# Nanobody design against an actinomycete SEC-C motif-containing protein

Target, a SEC-C motif-containing protein from Actinomycetes (possibly one domain of it): MHRGEETAETAVRLMRSRFSAFAVEDEAYLLATWHPATRPERIGFDDGTRWTRLEVVRTEGGGPEDDRGLVEFRAHYLAGTEPGEMHEVSRFVRHDGRWVYVRGKVS

Starting nanobody: QVQLQESGGGLVQPGGSLRLSCAASGFIIYDYFMRWYRQAPGEEREFVAFIKLYSDITNYADSVKGRFTISRDNGKNTLYLQMNSLKPEDTAVYFCVATYGMVVISWGQGTQVTVSS

Here is the predicted structure of the unmutated complex.
Amino acid sequence: MHRGEETAETAVRLMRSRFSAFAVEDEAYLLATWHPATRPERIGFDDGTRWTRLEVVRTEGGGPEDDRGLVEFRAHYLAGTEPGEMHEVSRFVRHDGRWVYVRGKVS
Amino acid sequence: QVQLQESGGGLVQPGGSLRLSCAASGFIIYDYFMRWYRQAPGEEREFVAFIKLYSDITNYADSVKGRFTISRDNGKNTLYLQMNSLKPEDTAVYFCVATYGMVVISWGQGTQVTVSS
């Protein structure tokens, strides 16, 4: 099984890989895929929440030939045994030839 | 500078009540998911309650449903946890947390609640 995580072809693939990174608290990967202009120094993880599934609602741009993209998603989680969801529209851009996360709007 | 400060912890007898406060500075709590967690010595952090951003939607861990109430006062920019019918099992350090998306914005320092038999 082969995956080119460091060279995501689309914004959606990057979002899915970042969701997995949040689920395992991979700070280095998250910082490395974050636009330098908006990247925090450290990432705080909510260790009381277990991320379980990413539901992509829609996308705008973000394809292999694009340099900007939006991904609207619901991130599903468990807090203990209680299910929940978080809804966000994330913005991505191509930076130095690779997709990176810029910022999101949560609702 | 973003900060959360808890208060209201203490020693209480079983069956008693406490109200925890979590005052926020540097951000407006209405714009964030606000949560209470607790942690007993040697245990993992346990979800207690949340209140959703931009709404009055709340949820609770089964172990505290009917006994605890999360709320916020937007005018004071303060999150609360009203804890009634306290049990020895509720003994823990209680933390408030603000998140936006999948990222923690701030953790409080924690306030100790001790329910002695």

The site combined an aromatic patch (Phe19, Phe22, Trp34, Trp51), an acidic loop (Ile43 to Gly48) and strands bearing Tyr77, Met86 and Val106. All structures and binding effects here were computed, not measured.

Numbering is sequential along each chain, without antibody conventions. Edited residues are the binder's, and their contact partners are the target's. Each variant was compared with the parent, the best design up to that point.

## CDR1 and its neighbours

The first variant combined p.Ile29Val, p.Phe33Glu and p.Tyr54Asn. Ile29 had no steady contact, Phe33 grazed Tyr77, Glu85, Met86 and Val106, and Tyr54 brushed Val106. The modelled interface improved, and this became the parent. Glu33 only skimmed Met86 and Val106, Val29 and Asn54 lacked steady partners, and binder Met102 gained packing on Met86. Shedding aromatic bulk may have helped, but no edit was isolated.

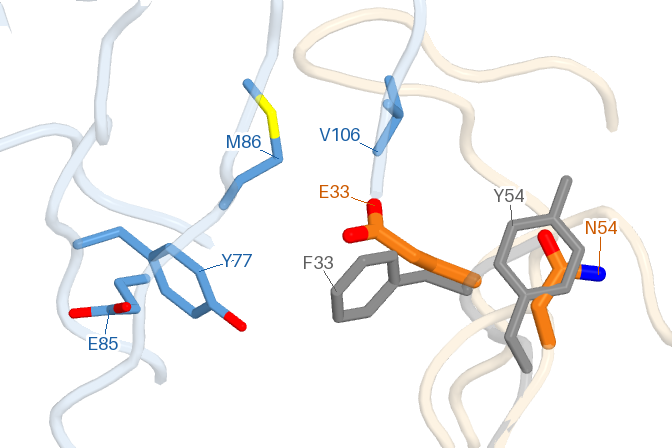
p.Phe33Glu and p.Tyr54Asn near target Tyr77, Met86 and Val106, with old side chains gray, new ones orange and target residues blue. Dashes in these pictures mark polar contacts in a single prediction; only those that persist from model to model count as bonds in the text.

Next, p.Glu33Trp replaced the glutamate lying loosely against Met86 and Val106. The predicted effect was strongly negative. Trp33 packed on Tyr77 and Met86, but binder Arg35 lost its hydrogen bond to Tyr77, and Met102 its packing on Met86. The indole probably crowded out both neighbours.

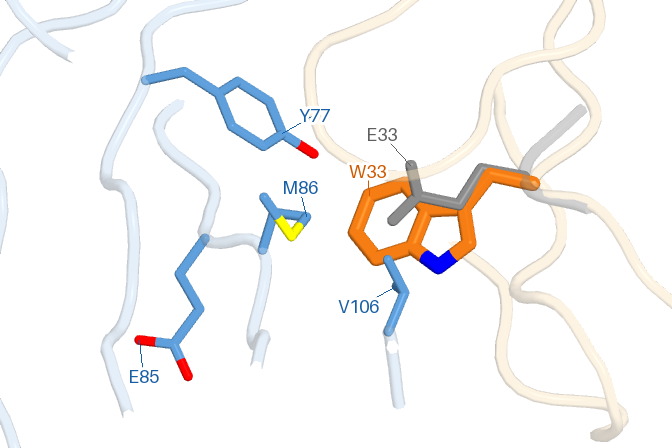
p.Glu33Trp with target Tyr77, Glu85, Met86 and Val106.

With p.Glu33Leu, p.Leu53Pro and p.Val103Glu, the same glutamate changed alongside Leu53, which rested on Val106, and Val103, which rested on Phe22. The variant was predicted to bind much more weakly. Leu33 hardly reached Tyr77, Pro53 hardly reached Val106, and Arg35 lost its bond to Tyr77. Glu103 traded Phe22 for Ile43; a charge beside this nonpolar patch was one plausible cost.

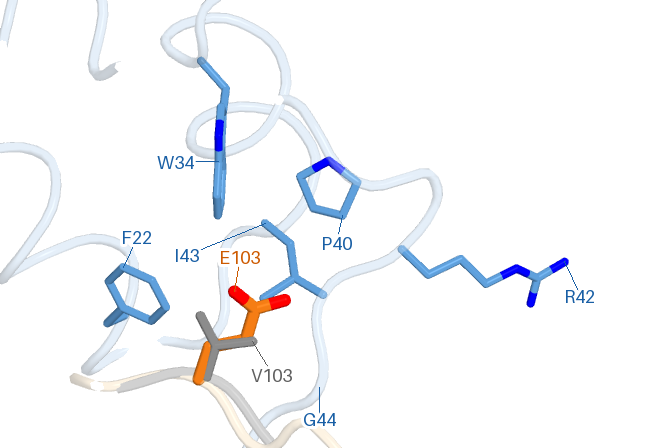
p.Val103Glu with target Phe22, Trp34 and Ile43.

Another variant carried p.Arg35Lys, p.Gly101Val and p.Val103Ala. Arg35 had bonded to Asp46 and Tyr77, Gly101 had grazed Trp51, Met86, Glu88 and Val106, and Val103 had contacted Phe22. The predicted effect was strongly negative, with no reliable placement of the binder. New contacts could not be read, though valine may have been too large for the glycine's space.

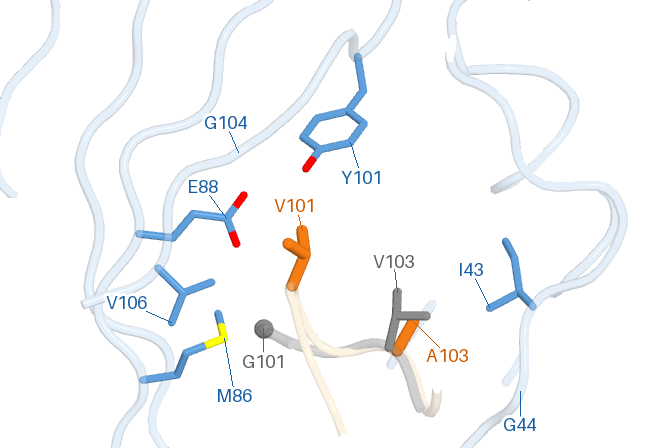
p.Gly101Val and p.Val103Ala with target Ile43, Met86, Glu88 and Val106.

## CDR2 and the target's strands

The edits p.Lys52Gln and p.Ile57Thr altered a lysine just touching Ser107 and an isoleucine without a steady partner. The modelled interface deteriorated sharply. The binder shifted, leaving Gln52 grazing Gly104 and Thr57 free. The Arg35 salt bridge to Asp46, the hydrogen bond from binder Tyr37 to Thr49 and the Met102 packing on Met86 all disappeared. The old residues' sparse contacts did not explain the shift.

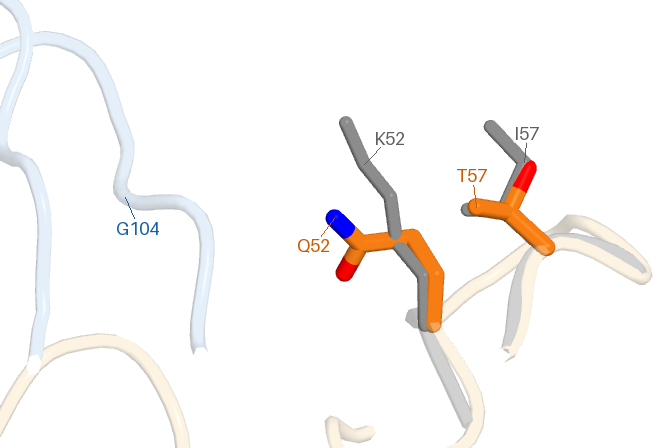
p.Lys52Gln and p.Ile57Thr with target Gly104, the old binder laid onto the new pose.

Then came p.Phe50Tyr, p.Tyr100Ser and p.Val103Thr. Phe50 had brushed Tyr77, Tyr100 had packed on Val106 and hydrogen-bonded to its backbone, and Val103 had sat on Phe22. Predicted binding weakened. Tyr50 packed on Tyr77 and Thr103 kept Phe22, but Ser100 scarcely reached Val106. Tyr37 also lost its bond to Thr49, and binder Val104 its packing on Phe45. Losing Tyr100's double contact was a likely contributor.

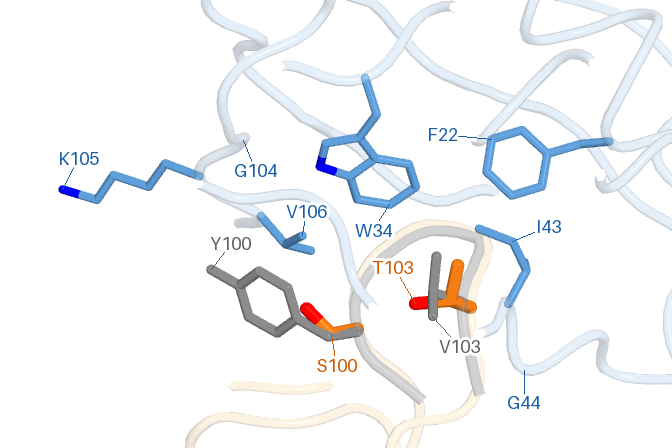
p.Val103Thr and p.Tyr100Ser with target Phe22, Trp34 and Val106.

On its own, p.Leu53Pro replaced the leucine packed against Val106. This variant was predicted to bind more tightly and became the parent. Pro53 only brushed Val106, but binder Phe50 now packed on Tyr77, Lys52 hydrogen-bonded to Tyr77, and Asn59 bonded to the Pro83 backbone. Arg35 lost its bond to Tyr77, and Tyr37 its bond to Thr49. Proline restricts the backbone and perhaps settled CDR2 against the strands. The earlier loss with this edit therefore probably arose from Leu33 or Glu103.

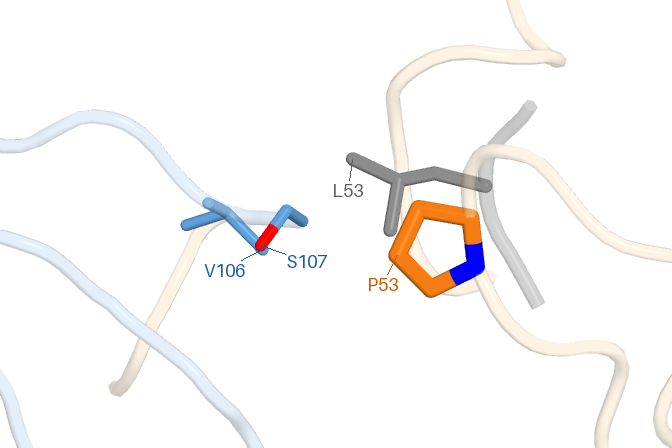
p.Leu53Pro with target Val106 and Ser107.

## Around the acidic loop

The pair p.Thr99Ile and p.Val103Ile changed a threonine with no steady contact and a valine now lying on Phe22 and Ile43. The predicted effect was positive, and both were carried forward. Ile99 just reached Asp46, while Ile103 packed on Phe22, Trp34 and Gly44. Met102 lost Phe73 and Val104 lost Phe45. Isoleucine's extra carbon plausibly filled the aromatic patch better, although the edits were not separated.

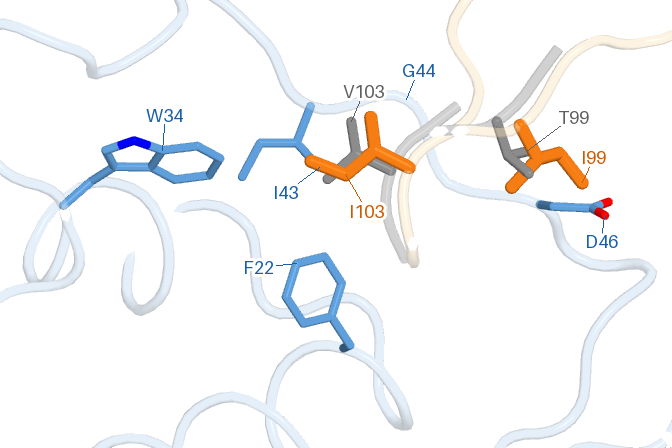
p.Val103Ile and p.Thr99Ile with target Phe22, Trp34, Gly44 and Asp46.

A further variant combined p.Arg35Lys, p.Asn59Tyr and p.Ile99Leu. Arg35 had bonded to Asp46 and Thr49, Asn59 had packed on Glu82 and bonded to the Pro83 backbone, and Ile99 had grazed Asp46. Predicted binding fell steeply. Lys35 kept both bonds and Leu99 packed on Asp46, but Tyr59 merely skimmed Glu82 and Pro83. The missing backbone bond was the clearest loss, though lysine may also have been a poorer partner than arginine.

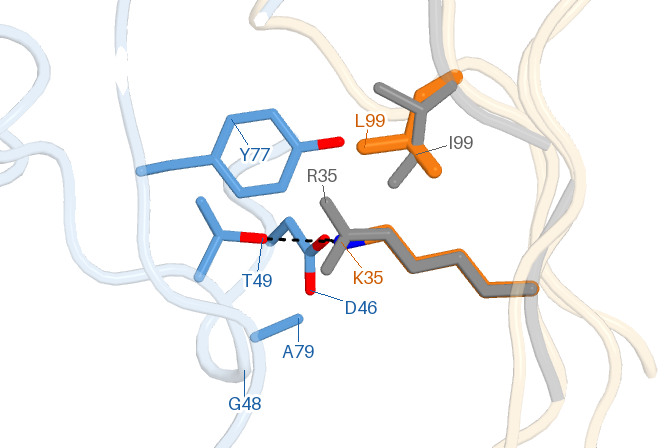
p.Arg35Lys and p.Ile99Leu with target Asp46 and Thr49.

The edits p.Phe50Met, p.Ile103Thr and p.Val104Leu touched three packing residues. Phe50 had covered Tyr77, Ala79 and Gly84; Ile103 had met Phe22, Trp34 and Gly44; and Val104 had packed on Gly44 and Asp46, with a backbone-to-backbone bond to Gly44. The modelled interface deteriorated greatly. Leu104 kept its contacts and added Phe45, but Met50 and Thr103 made only glancing ones. Binder Arg45 lost its salt bridge to Asp47, and Asn59 its bond to Pro83. Thinner packing at two places probably outweighed the gain.

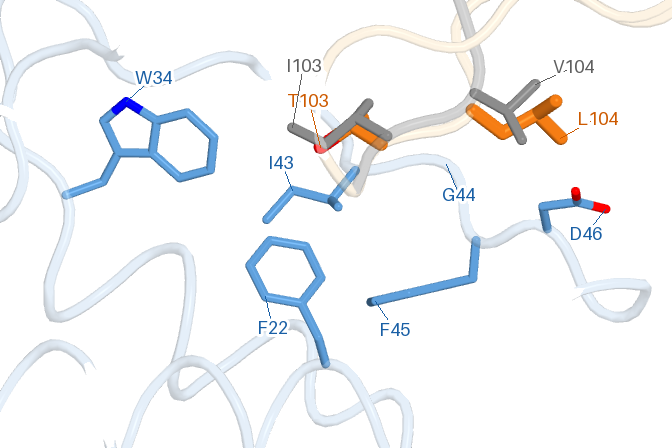
p.Val104Leu and p.Ile103Thr with target Phe22, Trp34, Gly44 and Phe45.

Alone, p.Val104Gln changed the valine against Gly44 and Asp46. Predicted binding was essentially unchanged, and the parent stayed. Gln104 kept the Gly44 backbone bond and Asp46 packing; Ile99 gained packing on Asp46, while Ile103 lost Trp34. This position seemed to work mainly through its backbone.

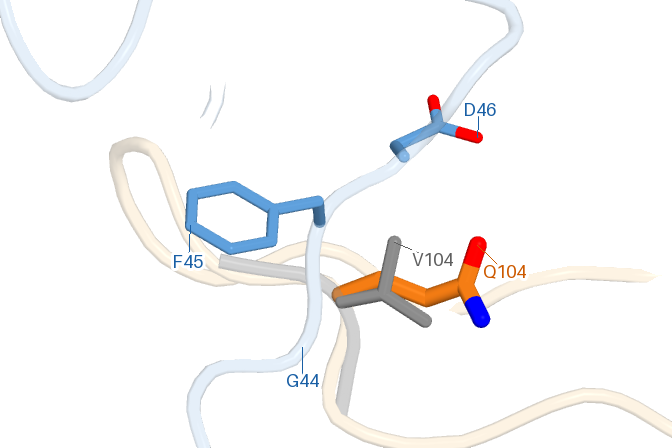
p.Val104Gln with target Gly44, Phe45 and Asp46.

## CDR3 between Val106 and the aromatic patch

The edit p.Tyr100Ile removed the ring that packed on Val106 and bonded to its backbone. The predicted effect was strongly negative. Ile100 still packed on Val106 but made no hydrogen bond, and Phe50 lost its packing on Tyr77. Nonpolar contact alone apparently could not replace tyrosine.

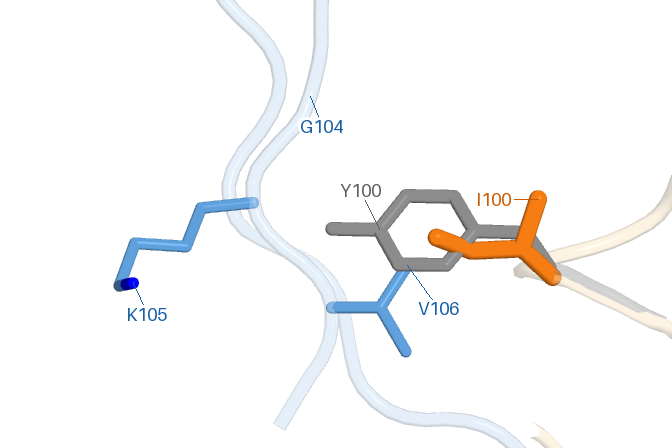
p.Tyr100Ile with target Gly104, Lys105 and Val106.

With p.Pro53Ile, p.Ile99Lys and p.Ile103Tyr, the old residues were a proline grazing Val106, an isoleucine grazing Asp46 and another on Phe22, Trp34 and Gly44. The variant was predicted to bind more weakly. Ile53 packed on Val106 and Ser107, Lys99 formed a salt bridge with Asp46, and Tyr103 kept Phe22 and Trp34. However, the bonds from Glu33 to Tyr77, Arg45 to Asp47 and Asn59 to Pro83 vanished, suggesting that the new contacts disturbed the wider fit.

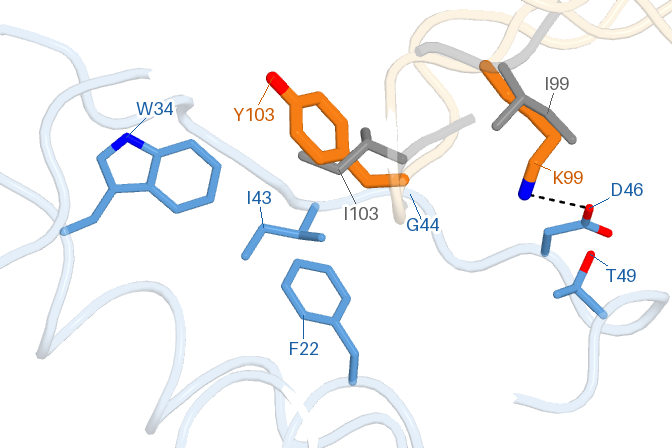
p.Ile103Tyr and p.Ile99Lys with target Phe22, Trp34 and Asp46.

Three charged residues arrived through p.Glu33Arg, p.Phe50Arg and p.Tyr100Asp. Glu33 had hydrogen-bonded to Tyr77, Phe50 had covered Tyr77, Ala79 and Gly84, and Tyr100 had held Val106. The modelled interface deteriorated severely. Arg33 packed on Met86 and Val106, but Arg50 and Asp100 made only faint contact. Arg35 regained Tyr77, while Lys52 lost its bonds to Tyr77 and the Glu85 backbone, and Asn59 its bond to Pro83. Removing two packed rings probably contributed.

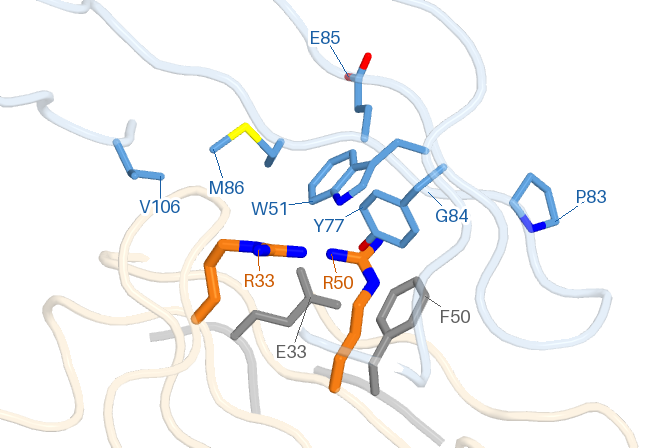
p.Phe50Arg and p.Glu33Arg with target Tyr77, Glu85, Met86 and Val106.

The edit p.Gly101Trp added a side chain where glycine had skimmed Trp51, Met86, Glu88 and Val106. Predicted binding was far weaker. Trp101 packed on Met15, Phe19, Phe22, Trp51, Phe73, Ala75 and Met86, but in a different binding pose. The indole likely could not fit the parent's arrangement.

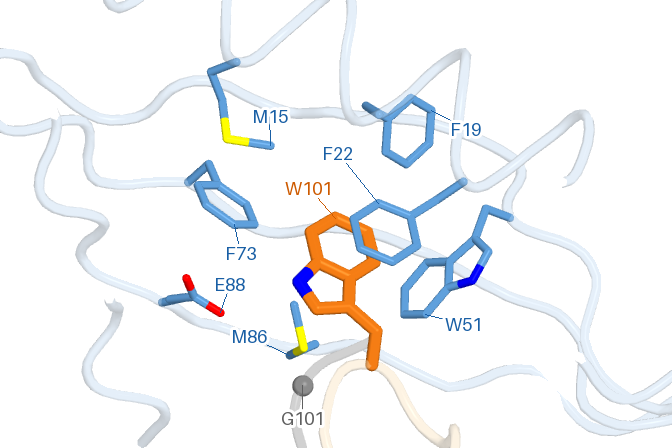
p.Gly101Trp with target Met15, Phe19, Phe22, Trp51 and Met86.

The edits p.Phe50Trp, p.Gly101Ser and p.Val104Phe enlarged the ring on Tyr77, the glycine near Met86 and the valine bonded to Gly44. The predicted effect was strongly negative, and the binder could not be placed with confidence. Crowding was plausible, but no contacts could establish the cause.

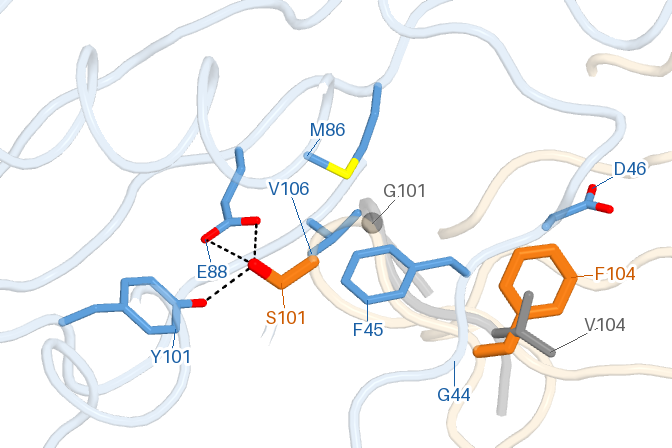
p.Val104Phe and p.Gly101Ser with target Gly44, Asp46, Met86 and Glu88.

## What the target wants

The best design carried p.Ile29Val, p.Phe33Glu, p.Leu53Pro, p.Tyr54Asn, p.Thr99Ile and p.Val103Ile. It was predicted to bind far more tightly than the start, with a confidently modelled interface.

Final nanobody: QVQLQESGGGLVQPGGSLRLSCAASGFIVYDYEMRWYRQAPGEEREFVAFIKPNSDITNYADSVKGRFTISRDNGKNTLYLQMNSLKPEDTAVYFCVAIYGMIVISWGQGTQVTVSS

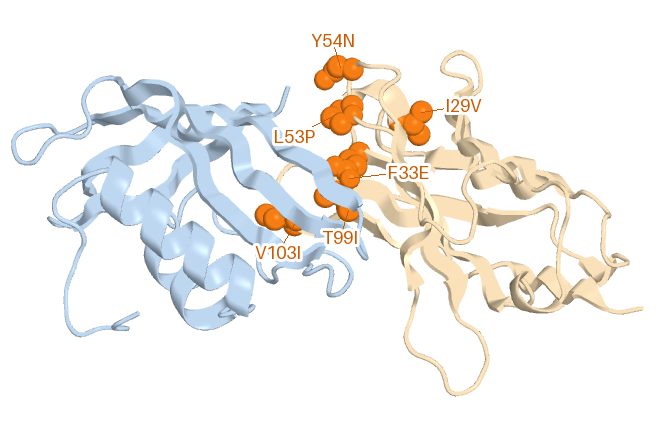
The final complex, target pale blue and binder pale orange, with side chains that differ from the start as orange spheres.

In CDR3, the predictions favored Tyr100 for both packing and hydrogen bonding at target Val106, glycine at 101, and nonpolar Met102 and Ile103 against the aromatic patch. Met102 was never varied. Position 104 supplied a backbone bond to target Gly44 and tolerated glutamine.

On the target's strands, the favored arrangement placed binder Glu33, Phe50 and Lys52 around Tyr77, with Asn59 bonded to the Pro83 backbone and proline at 53. Binder Arg35, Arg45 and Lys65 paired with target Asp46, Asp47 and Glu82, respectively, while Tyr37 bonded to Asp46. The last three binder residues were also untested.

The predictions argued most directly against tryptophan at 33 or 101 and against losing the tyrosine at 100. Combined edits also cautioned against replacing Phe50 or putting small or polar residues at 103. Extra local contacts repeatedly failed to compensate when the surrounding hydrogen bonds or the pose were lost.